Editing a minibinder against a cyanobacterial DUF192 protein

The target was a DUF192 domain-containing protein from Cyanobacterium.

Target sequence: MLRKSLNFFNKKYGLLIYSFGYFVLLSFPLMGCELDSSKADSPEVAVEKPHIIPELPITANTIINGEQIDLEVAKTSSQQAQGLMYRDSIAPHRGMLFPFEFPRRASFWMKNVSMPLDMIFLYGGEVVSVEANVPPCESEPCPIYGPEAIVDQVLELAGGRADELNIQQGDRISIQFLENNVK

Starting binder sequence: MKHNKEKFEKLDKEEKEAVLKYAKAFLGLDKKVSEEERQRFQNSRSPETRKQREEFFKEILKEYEQ

Computed backbone of the complex, before any changes:
């Protein structure tokens, strides 16, 4: 998603990841390694996949053309670099918001994204531009997307949703942040 | 806060000008920006982040706008 600086797969910080320990507790080893004789209700095998990435909490939404879109908010640089990588799909009523600390030119890509996305570039709630149906990156170097204009956040939707919602340059989009903020 | 100021100071001239213009719009100091537009700038952030940004934007405008 955000191309700057490439700390893929190895970023792990105690400060930024107080919930990291929480997430790790959900992972169980599986197969090839025997379970103990201590049989539980769950002989179930824990599957460890190298790219299982937890979804971010829904902490915002927006209503566009009468439809509510629930938003994961990528707040940290690590979350923004991850974006929607390794997701199998994203529901039509879901999206991801990338708010920037400063307004800037955004350089986005589809590295490790396996589904087409719509990228909606915003400035002060106004749509600066839309990159529709951006395809997965099949080989590096991945193409870069983003307007020449300064933007303050980016909204990503499933590919085709911007057209279905009639989102066009110049439209105004209002984001509602939910009171139930997860850090 | 001082980390944001350090990041701001490393921006090039055009980037600094863009941030200062954005800060004015965010704070309601740009008369060309309607109150409705200003609210959209502020509502693009959570209430908690909004306060921190107000403080930072006031600081850089005081120091760098002249």
């Amino acid at each position: 998603m955000l191309r700057k600086s490439l700390n893929f797969f190895n970023k792990k910080y105690g400060l930024l990841i107080y919930s990291f320990g929480y997430f790790v507790l959900l992972s169980f080893p599986l197969m090839g390694c025997e379970l103990d004789s201590s049989k539980a209700d769950s002989p179930e095998v824990a599957v460890e996949k190298p790219h299982i990435i937890p979804e971010l909490p829904i902490t915002a939404n927006t209503i566009i053309n009468g439809e509510q879109i629930d938003l994961e908010v990528a707040k940290t640089s690590s979350q923004q670099a991850q974006g929607l990588m390794y997701r199998d799909s994203i529901a039509p009523h879901r999206g991801m918001l990338f708010p920037f600390e400063f307004p800037r030119r955004a350089s986005f890509w589809m590295k490790n994204v396996s589904m087409p996305l719509d990228m909606i570039f915003l400035y002060g709630g106004e749509v600066v531009s839309v990159e529709a149906n951006v395809p997965p990156c099949e080989s590096e170097p991945c193409p870069i997307y983003g307007p020449e204009a300064i933007v303050d956040q980016v909204l990503e939707l499933a590919g085709g949703r911007a057209d279905e919602l009639n989102i066009q340059q110049g439209d105004r989009i209002s984001i509602q942040f939910l009171e139930n903020n997860v850090k | 806060m001082k980390h944001n100021k350090e990041k701001f100071e490393k921006l090039d001239k055009e980037e600094k000008e863009a941030v200062l213009k954005y800060a004015k719009a965010f704070l309601g100091l740009d008369k060309k920006v309607s109150e409705e537009e200003r609210q959209r700038f502020q509502n693009s952030r959570s209430p908690e982040t909004r306060k921190q940004r107000e403080e930072f934007f006031k600081e850089i405008l005081k120091e760098y706008e002249q």

All structures and outcomes described here were computed, and none was measured in an experiment.

The first mutant was R45K. In a binder loop, R45 lay against target P99 and hydrogen-bonded to the backbone of F100 and D152. The mutant ranked level with the parent sequence, which was retained. Lysine lost P99 but kept the backbone bonds, suggesting that either long, basic side chain could supply them.

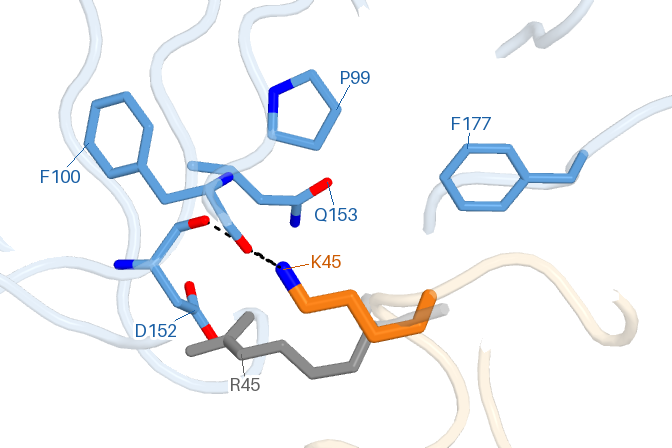
R45K near target P99, F100 and D152, with the old side chain in gray, the new one in orange and target residues in blue. Each close-up shows one of several predicted models, with close polar atoms joined by dashes; the text counts only contacts that most of the models share.

R45W/Y64E replaced the same arginine along with Y64, a helix 4 residue with no steady target contact. The modelled interface neither improved nor deteriorated, and neither edit was kept. The pose shifted, with W45 touching target P99 without the backbone bonds and E64 making no lasting contact. Those bonds appeared dispensable.

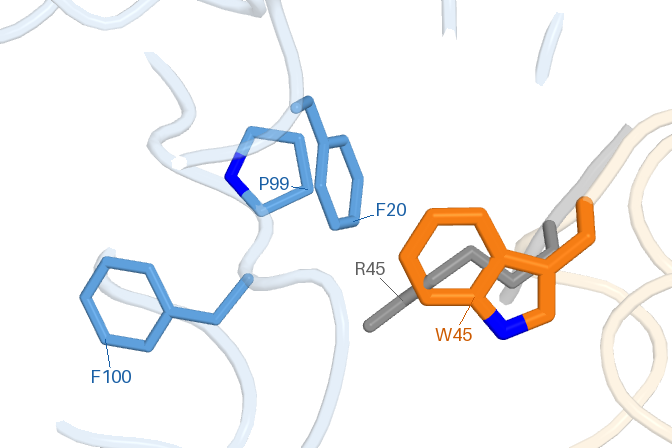
R45W near target P99 and F100, with the old binder laid onto the new pose.

S46T edited the neighboring loop residue, which rested against target F177. It performed about as well as the parent sequence in silico and was set aside. Threonine met the same ring, and its extra methyl group apparently added little.

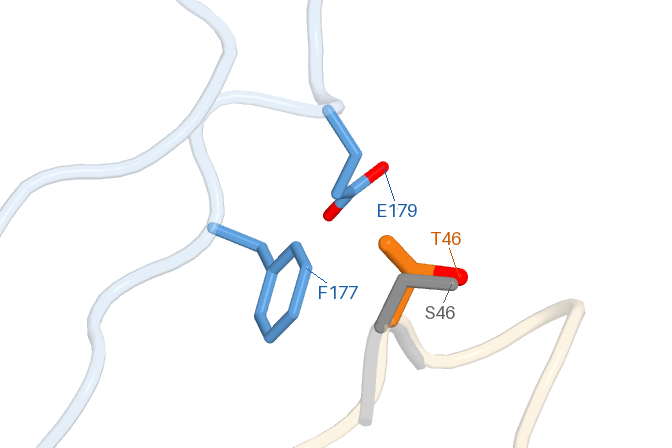
S46T beside target F177 and E179.

Y22R/R40K changed two binder helices. Y22, in helix 2, lay against target P103, Y123 and D152 and hydrogen-bonded to D152, while R40, in helix 3, touched the like-charged target R172. The mutant ranked far lower and was dropped. It could not be placed reliably on the target. Losing an aromatic ring from a partly nonpolar patch seemed a likelier cause than exchanging two basic residues, but the edits were not separated.

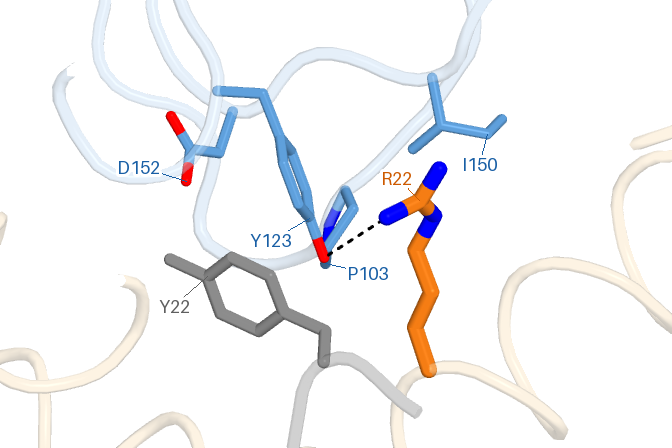
Y22R with target P103, Y123, I150 and D152.

N4D altered a helix 1 asparagine that touched and hydrogen-bonded to target E101. The modelled interface improved, and this mutant became the parent sequence. D4 lost the bond and put a negative charge near E101, so its own contacts did not explain the gain. Elsewhere, binder A18 reached target I150 and binder R53 settled against E101, while binder R45 left P99. A small adjustment across the interface may have been responsible.

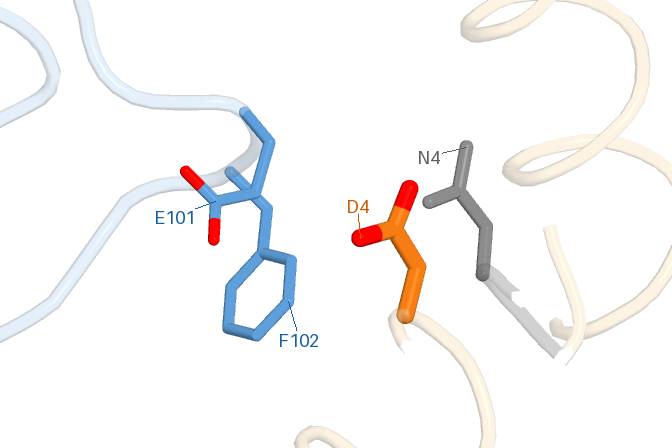
N4D near target E101 and F102.

E15D/A25S made two edits in helix 2. E15 lay against target R105 and formed a salt bridge with it, whereas A25 had no steady contact. The ranking hardly moved, and the parent sequence stayed. The shorter D15 kept the salt bridge, S25 did not engage the target, and binder F57 gained contact with P103. Either acid seemed able to reach R105.

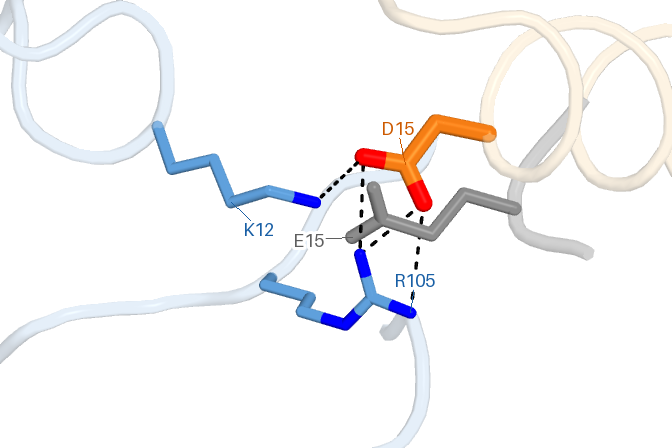
E15D with target K12 and R105.

F41H replaced a helix 3 phenylalanine that lay over target Y123 and G124. This mutant matched the parent sequence in silico and was not adopted. Histidine covered the same residues, while binder E14 gained a salt bridge to target R105 and binder E15 bonded to its backbone. A compact, flat ring seemed sufficient here, even a polar one.

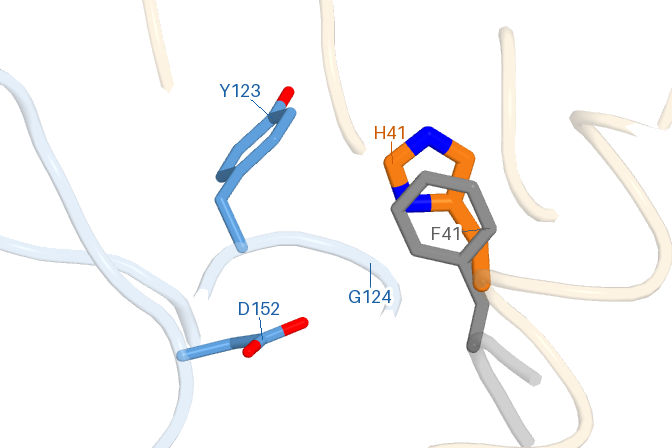
F41H beside target Y123, G124 and D152.

F56I edited a helix 4 residue whose ring met target F102. The mutant outperformed the parent sequence in silico and replaced it. I56 only grazed F102, but binder I60 now reached that ring. Binder E14 formed a salt bridge with target R105, while binder E15 and R53 lost their packing against R105 and E101, respectively. The gain may have come from this redistribution, since position 56 itself touched less.

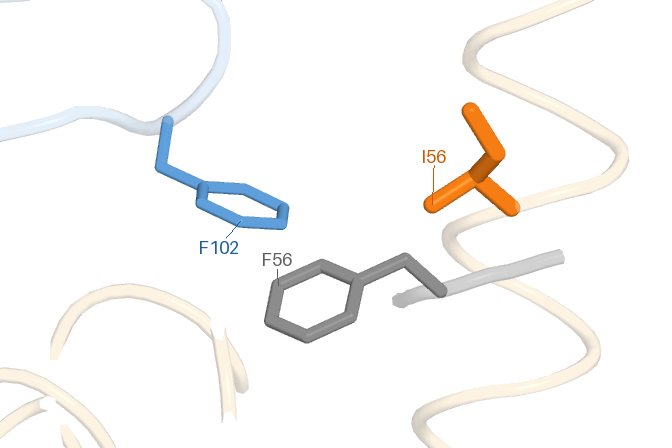
F56I next to target F102.

E15D was then tried alone, in a parent sequence where E15 had no steady target contact. It ranked lower and was discarded. D15 formed a salt bridge with target R105 and touched I150, and binder S44 bonded to D152. However, binder E14 lost its bridge to R105, and binder K7 lost both its bridge to E101 and its contact with F102. These losses may have outweighed the gains.

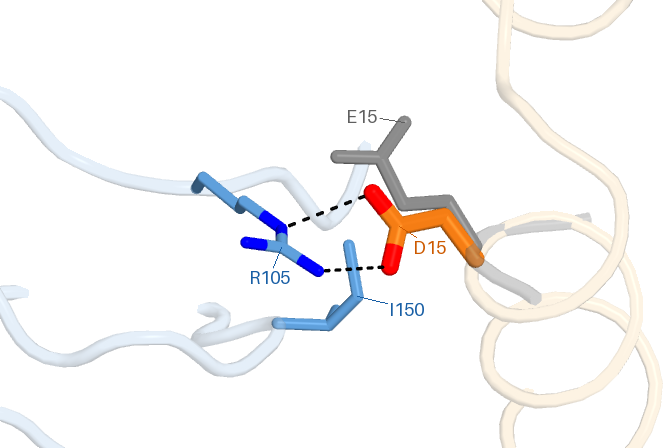
E15D near target R105 and I150, with the old binder laid onto the new pose.

Y22F removed the hydroxyl from the binder tyrosine that contacted target P103 and Y123 and hydrogen-bonded to D152. The modelled interface deteriorated, so tyrosine stayed. Phenylalanine kept the ring's contacts but could not bond to D152. Although nearby packing also changed, the simplest reading was that the hydroxyl's bond to this acidic strand residue mattered.

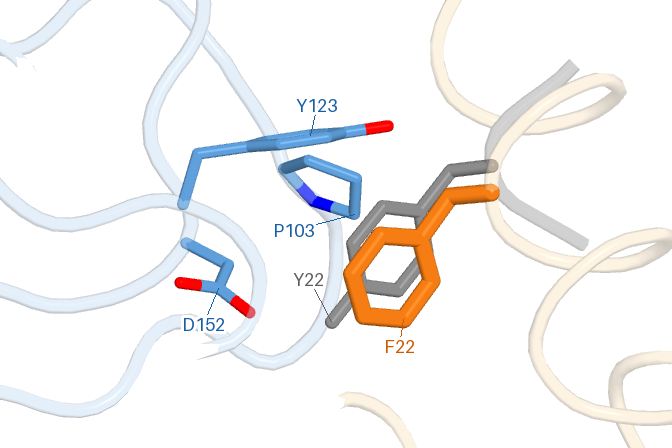
Y22F with target P103, Y123 and D152.

E14N neutralized the helix 2 glutamate that formed a salt bridge with target R105. The mutant ranked alongside the parent sequence and was not carried forward. N14 made no lasting contact, which suggested that this bridge had contributed little, as is common for charge pairs exposed to water.

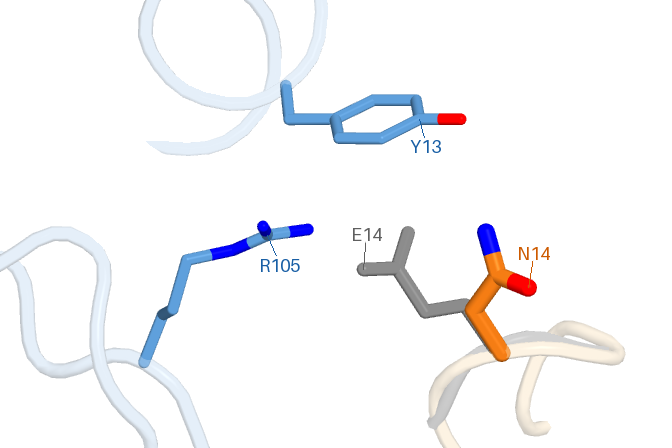
E14N with target Y13 and R105.

L11A/S46T paired edits at two loop positions. L11 had no steady target contact, and S46 touched target F177. The mutant underperformed by a wide margin in silico and was rejected. T46 still met F177, A11 stayed off the target, and the few contacts gained elsewhere did not explain the drop. Because S46T had been neutral in an earlier background, L11A was the stronger suspect. The leucine may have supported the binder's own fold.

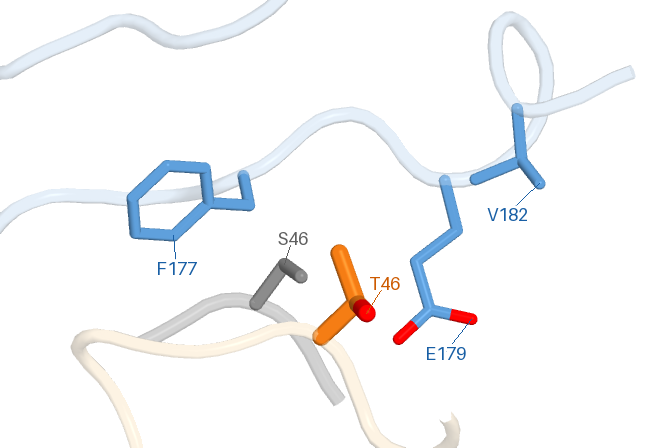
S46T near target F177, E179 and V182.

E15D/R45Y replaced binder E15, still without a steady contact, and R45, which now bonded only to the backbone of target F100. The modelled interface improved, and both edits entered the parent sequence. D15 lay against target R105 in a salt bridge, and Y45 met E101. Binder S44 bonded to D152, and binder R53 and F57 gained packing against E101 and P103, although binder K7 lost its hold on E101 and F102 and binder V19 left P103. Since E15D alone had ranked lower on this same background, the gain probably required the tyrosine, by itself or together with the aspartate.

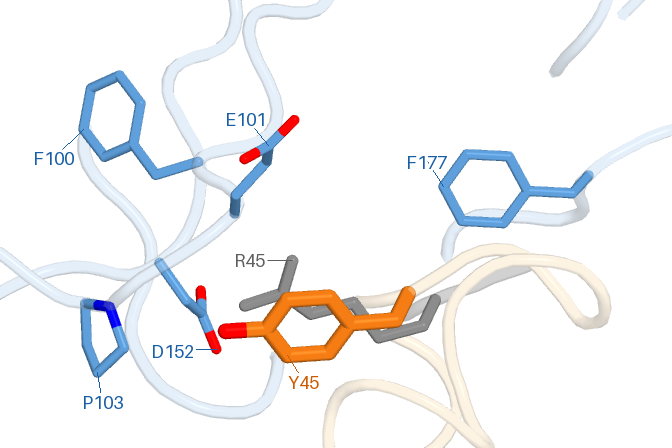
R45Y with target F100, E101, P103 and D152.

A25S/I56F changed binder A25, which had no steady contact, and restored phenylalanine in place of I56, which only grazed target F102. The mutant ranked higher and became the parent sequence. S25 stayed off the target, while F56 met F102 in a contact that binder F8 and I60 now gave up. Binder K7 regained F102 and its salt bridge to E101, and binder D4 touched E101. Neither edit was isolated here. As the opposite exchange at position 56 had helped earlier, the preferred side chain may have depended on the surrounding sequence.

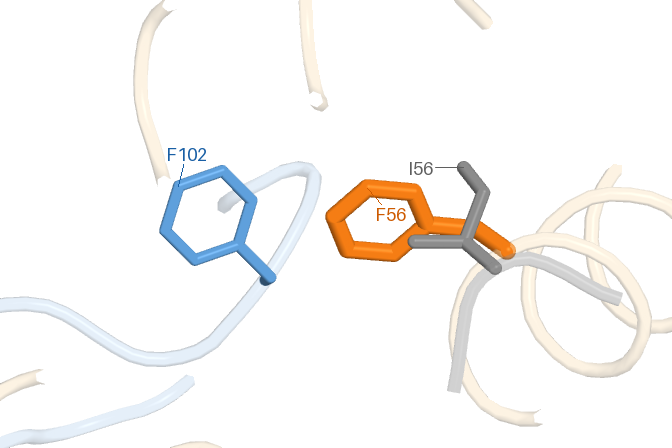
I56F beside target F102.

F41W enlarged the binder ring lying over target Y123 and G124. The modelled interface deteriorated sharply, and the edit was dropped. No dependable binding pose emerged. Given that phenylalanine and histidine both fitted, the double ring of tryptophan was probably too bulky to lie so close to the target's backbone.

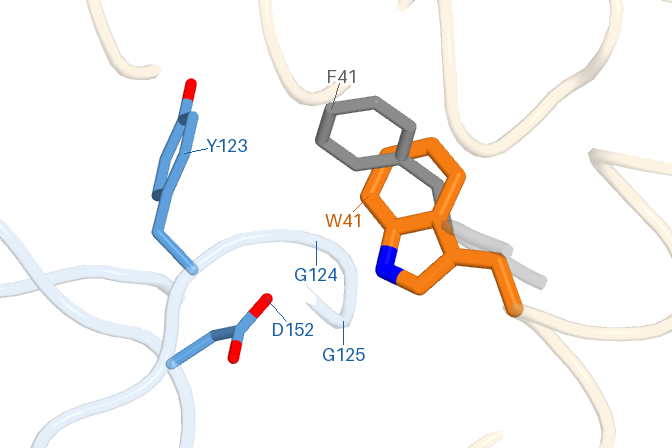
F41W with target Y123, G124, G125 and D152.

E14Q removed the charge from binder E14, by now only in faint contact with target R105. Performance in silico was essentially unchanged, as was the parent sequence. Glutamine brushed R105 just as lightly. Together with E14N, this suggested that position 14 did not need an acid.

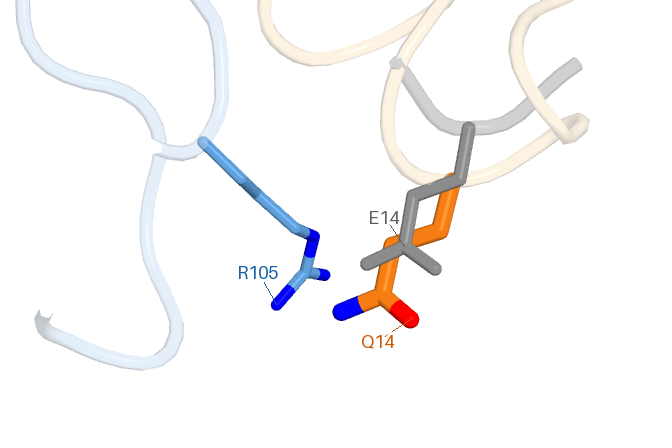
E14Q near target R105.

F57W edited a helix 4 phenylalanine that lay against target F102 and P103. The mutant ranked far below the parent sequence and was not kept. Its position on the target was uncertain, so no new contacts could be read. The larger ring may have crowded the target loop or disturbed the packing of the binder's own helices.

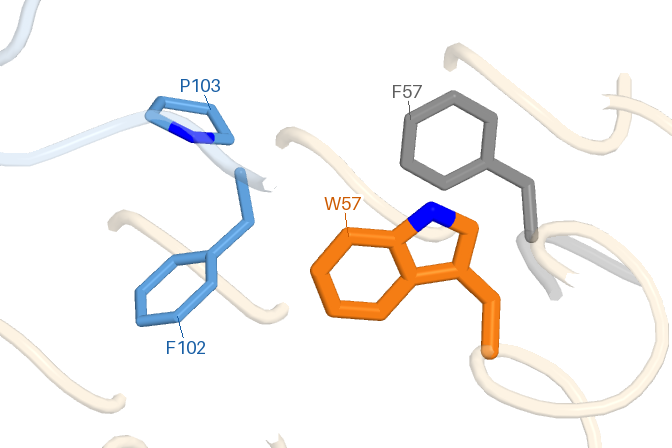
F57W beside target F102 and P103.

Y22V/S44K replaced both binder residues that hydrogen-bonded to target D152, namely Y22, which also touched P103 and Y123, and S44 in helix 3. The mutant underperformed heavily in silico and was discarded. It had no reliable pose. Valine lacked the tyrosine's ring and hydroxyl, and lysine may have been too long for the serine's place. Either could have been responsible, though the result agreed with the other replacements of Y22.

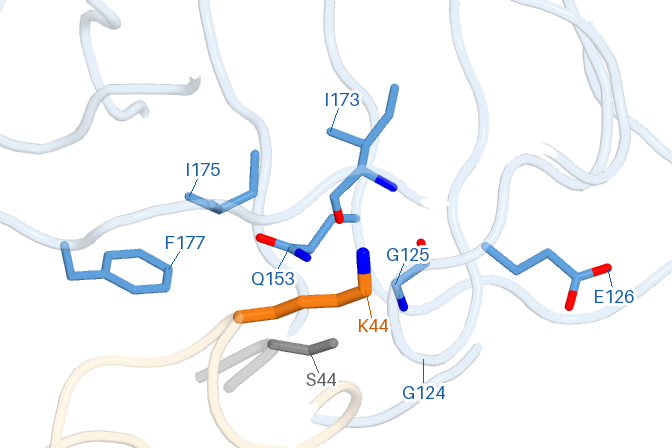
S44K near target G124, G125, Q153 and I175, with the mutant laid onto the earlier design's pose.

The best design was the parent sequence produced by A25S/I56F. It differed from the start by N4D/E15D/A25S/R45Y, with position 56 back at phenylalanine. It ranked far higher than the starting binder, and its interface was predicted with confidence.

Final binder sequence: MKHDKEKFEKLDKEDKEAVLKYAKSFLGLDKKVSEEERQRFQNSYSPETRKQREEFFKEILKEYEQ

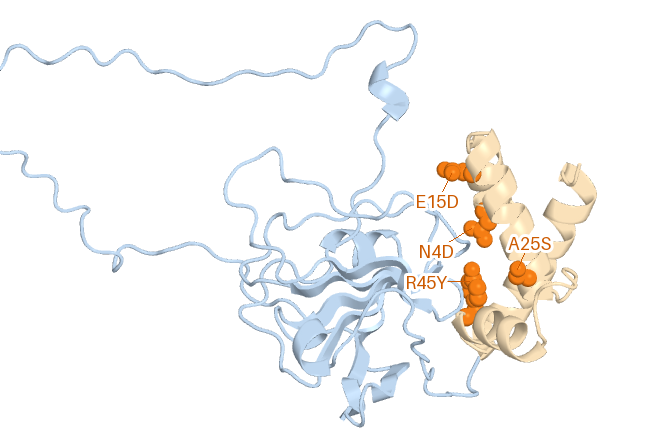
The final complex, with the target in pale blue, the binder in pale orange and side chains that differ from the start as orange spheres.

The predictions favor a binder that covers the target's F102 and P103 loop with nonpolar side chains and reaches across to Y123 and D152. At binder position 22 they favor tyrosine, whose ring meets P103 and Y123 while its hydroxyl bonds to D152, a partner shared with S44. Position 41 suits a single ring, phenylalanine or histidine, over Y123 and G124. Binder V19, F56 and F57 surround target F102, with phenylalanine preferred to tryptophan at 57 and the choice between phenylalanine and isoleucine at 56 apparently depending on context.

Around this center, the favored design holds target E101 through binder K7 and R53, pairs D15 with target R105, and rests A18 against I150 and S46 and P47 against F177. Aspartate at position 4 was favored despite the nearby acid. Positions 14, 45 and 46 appear tolerant, and Y45 kept no steady contact in the final model. The predictions argue against tryptophan at 41 or 57, against replacing Y22 and, less certainly, against trimming L11, even though it makes no steady contact with the target.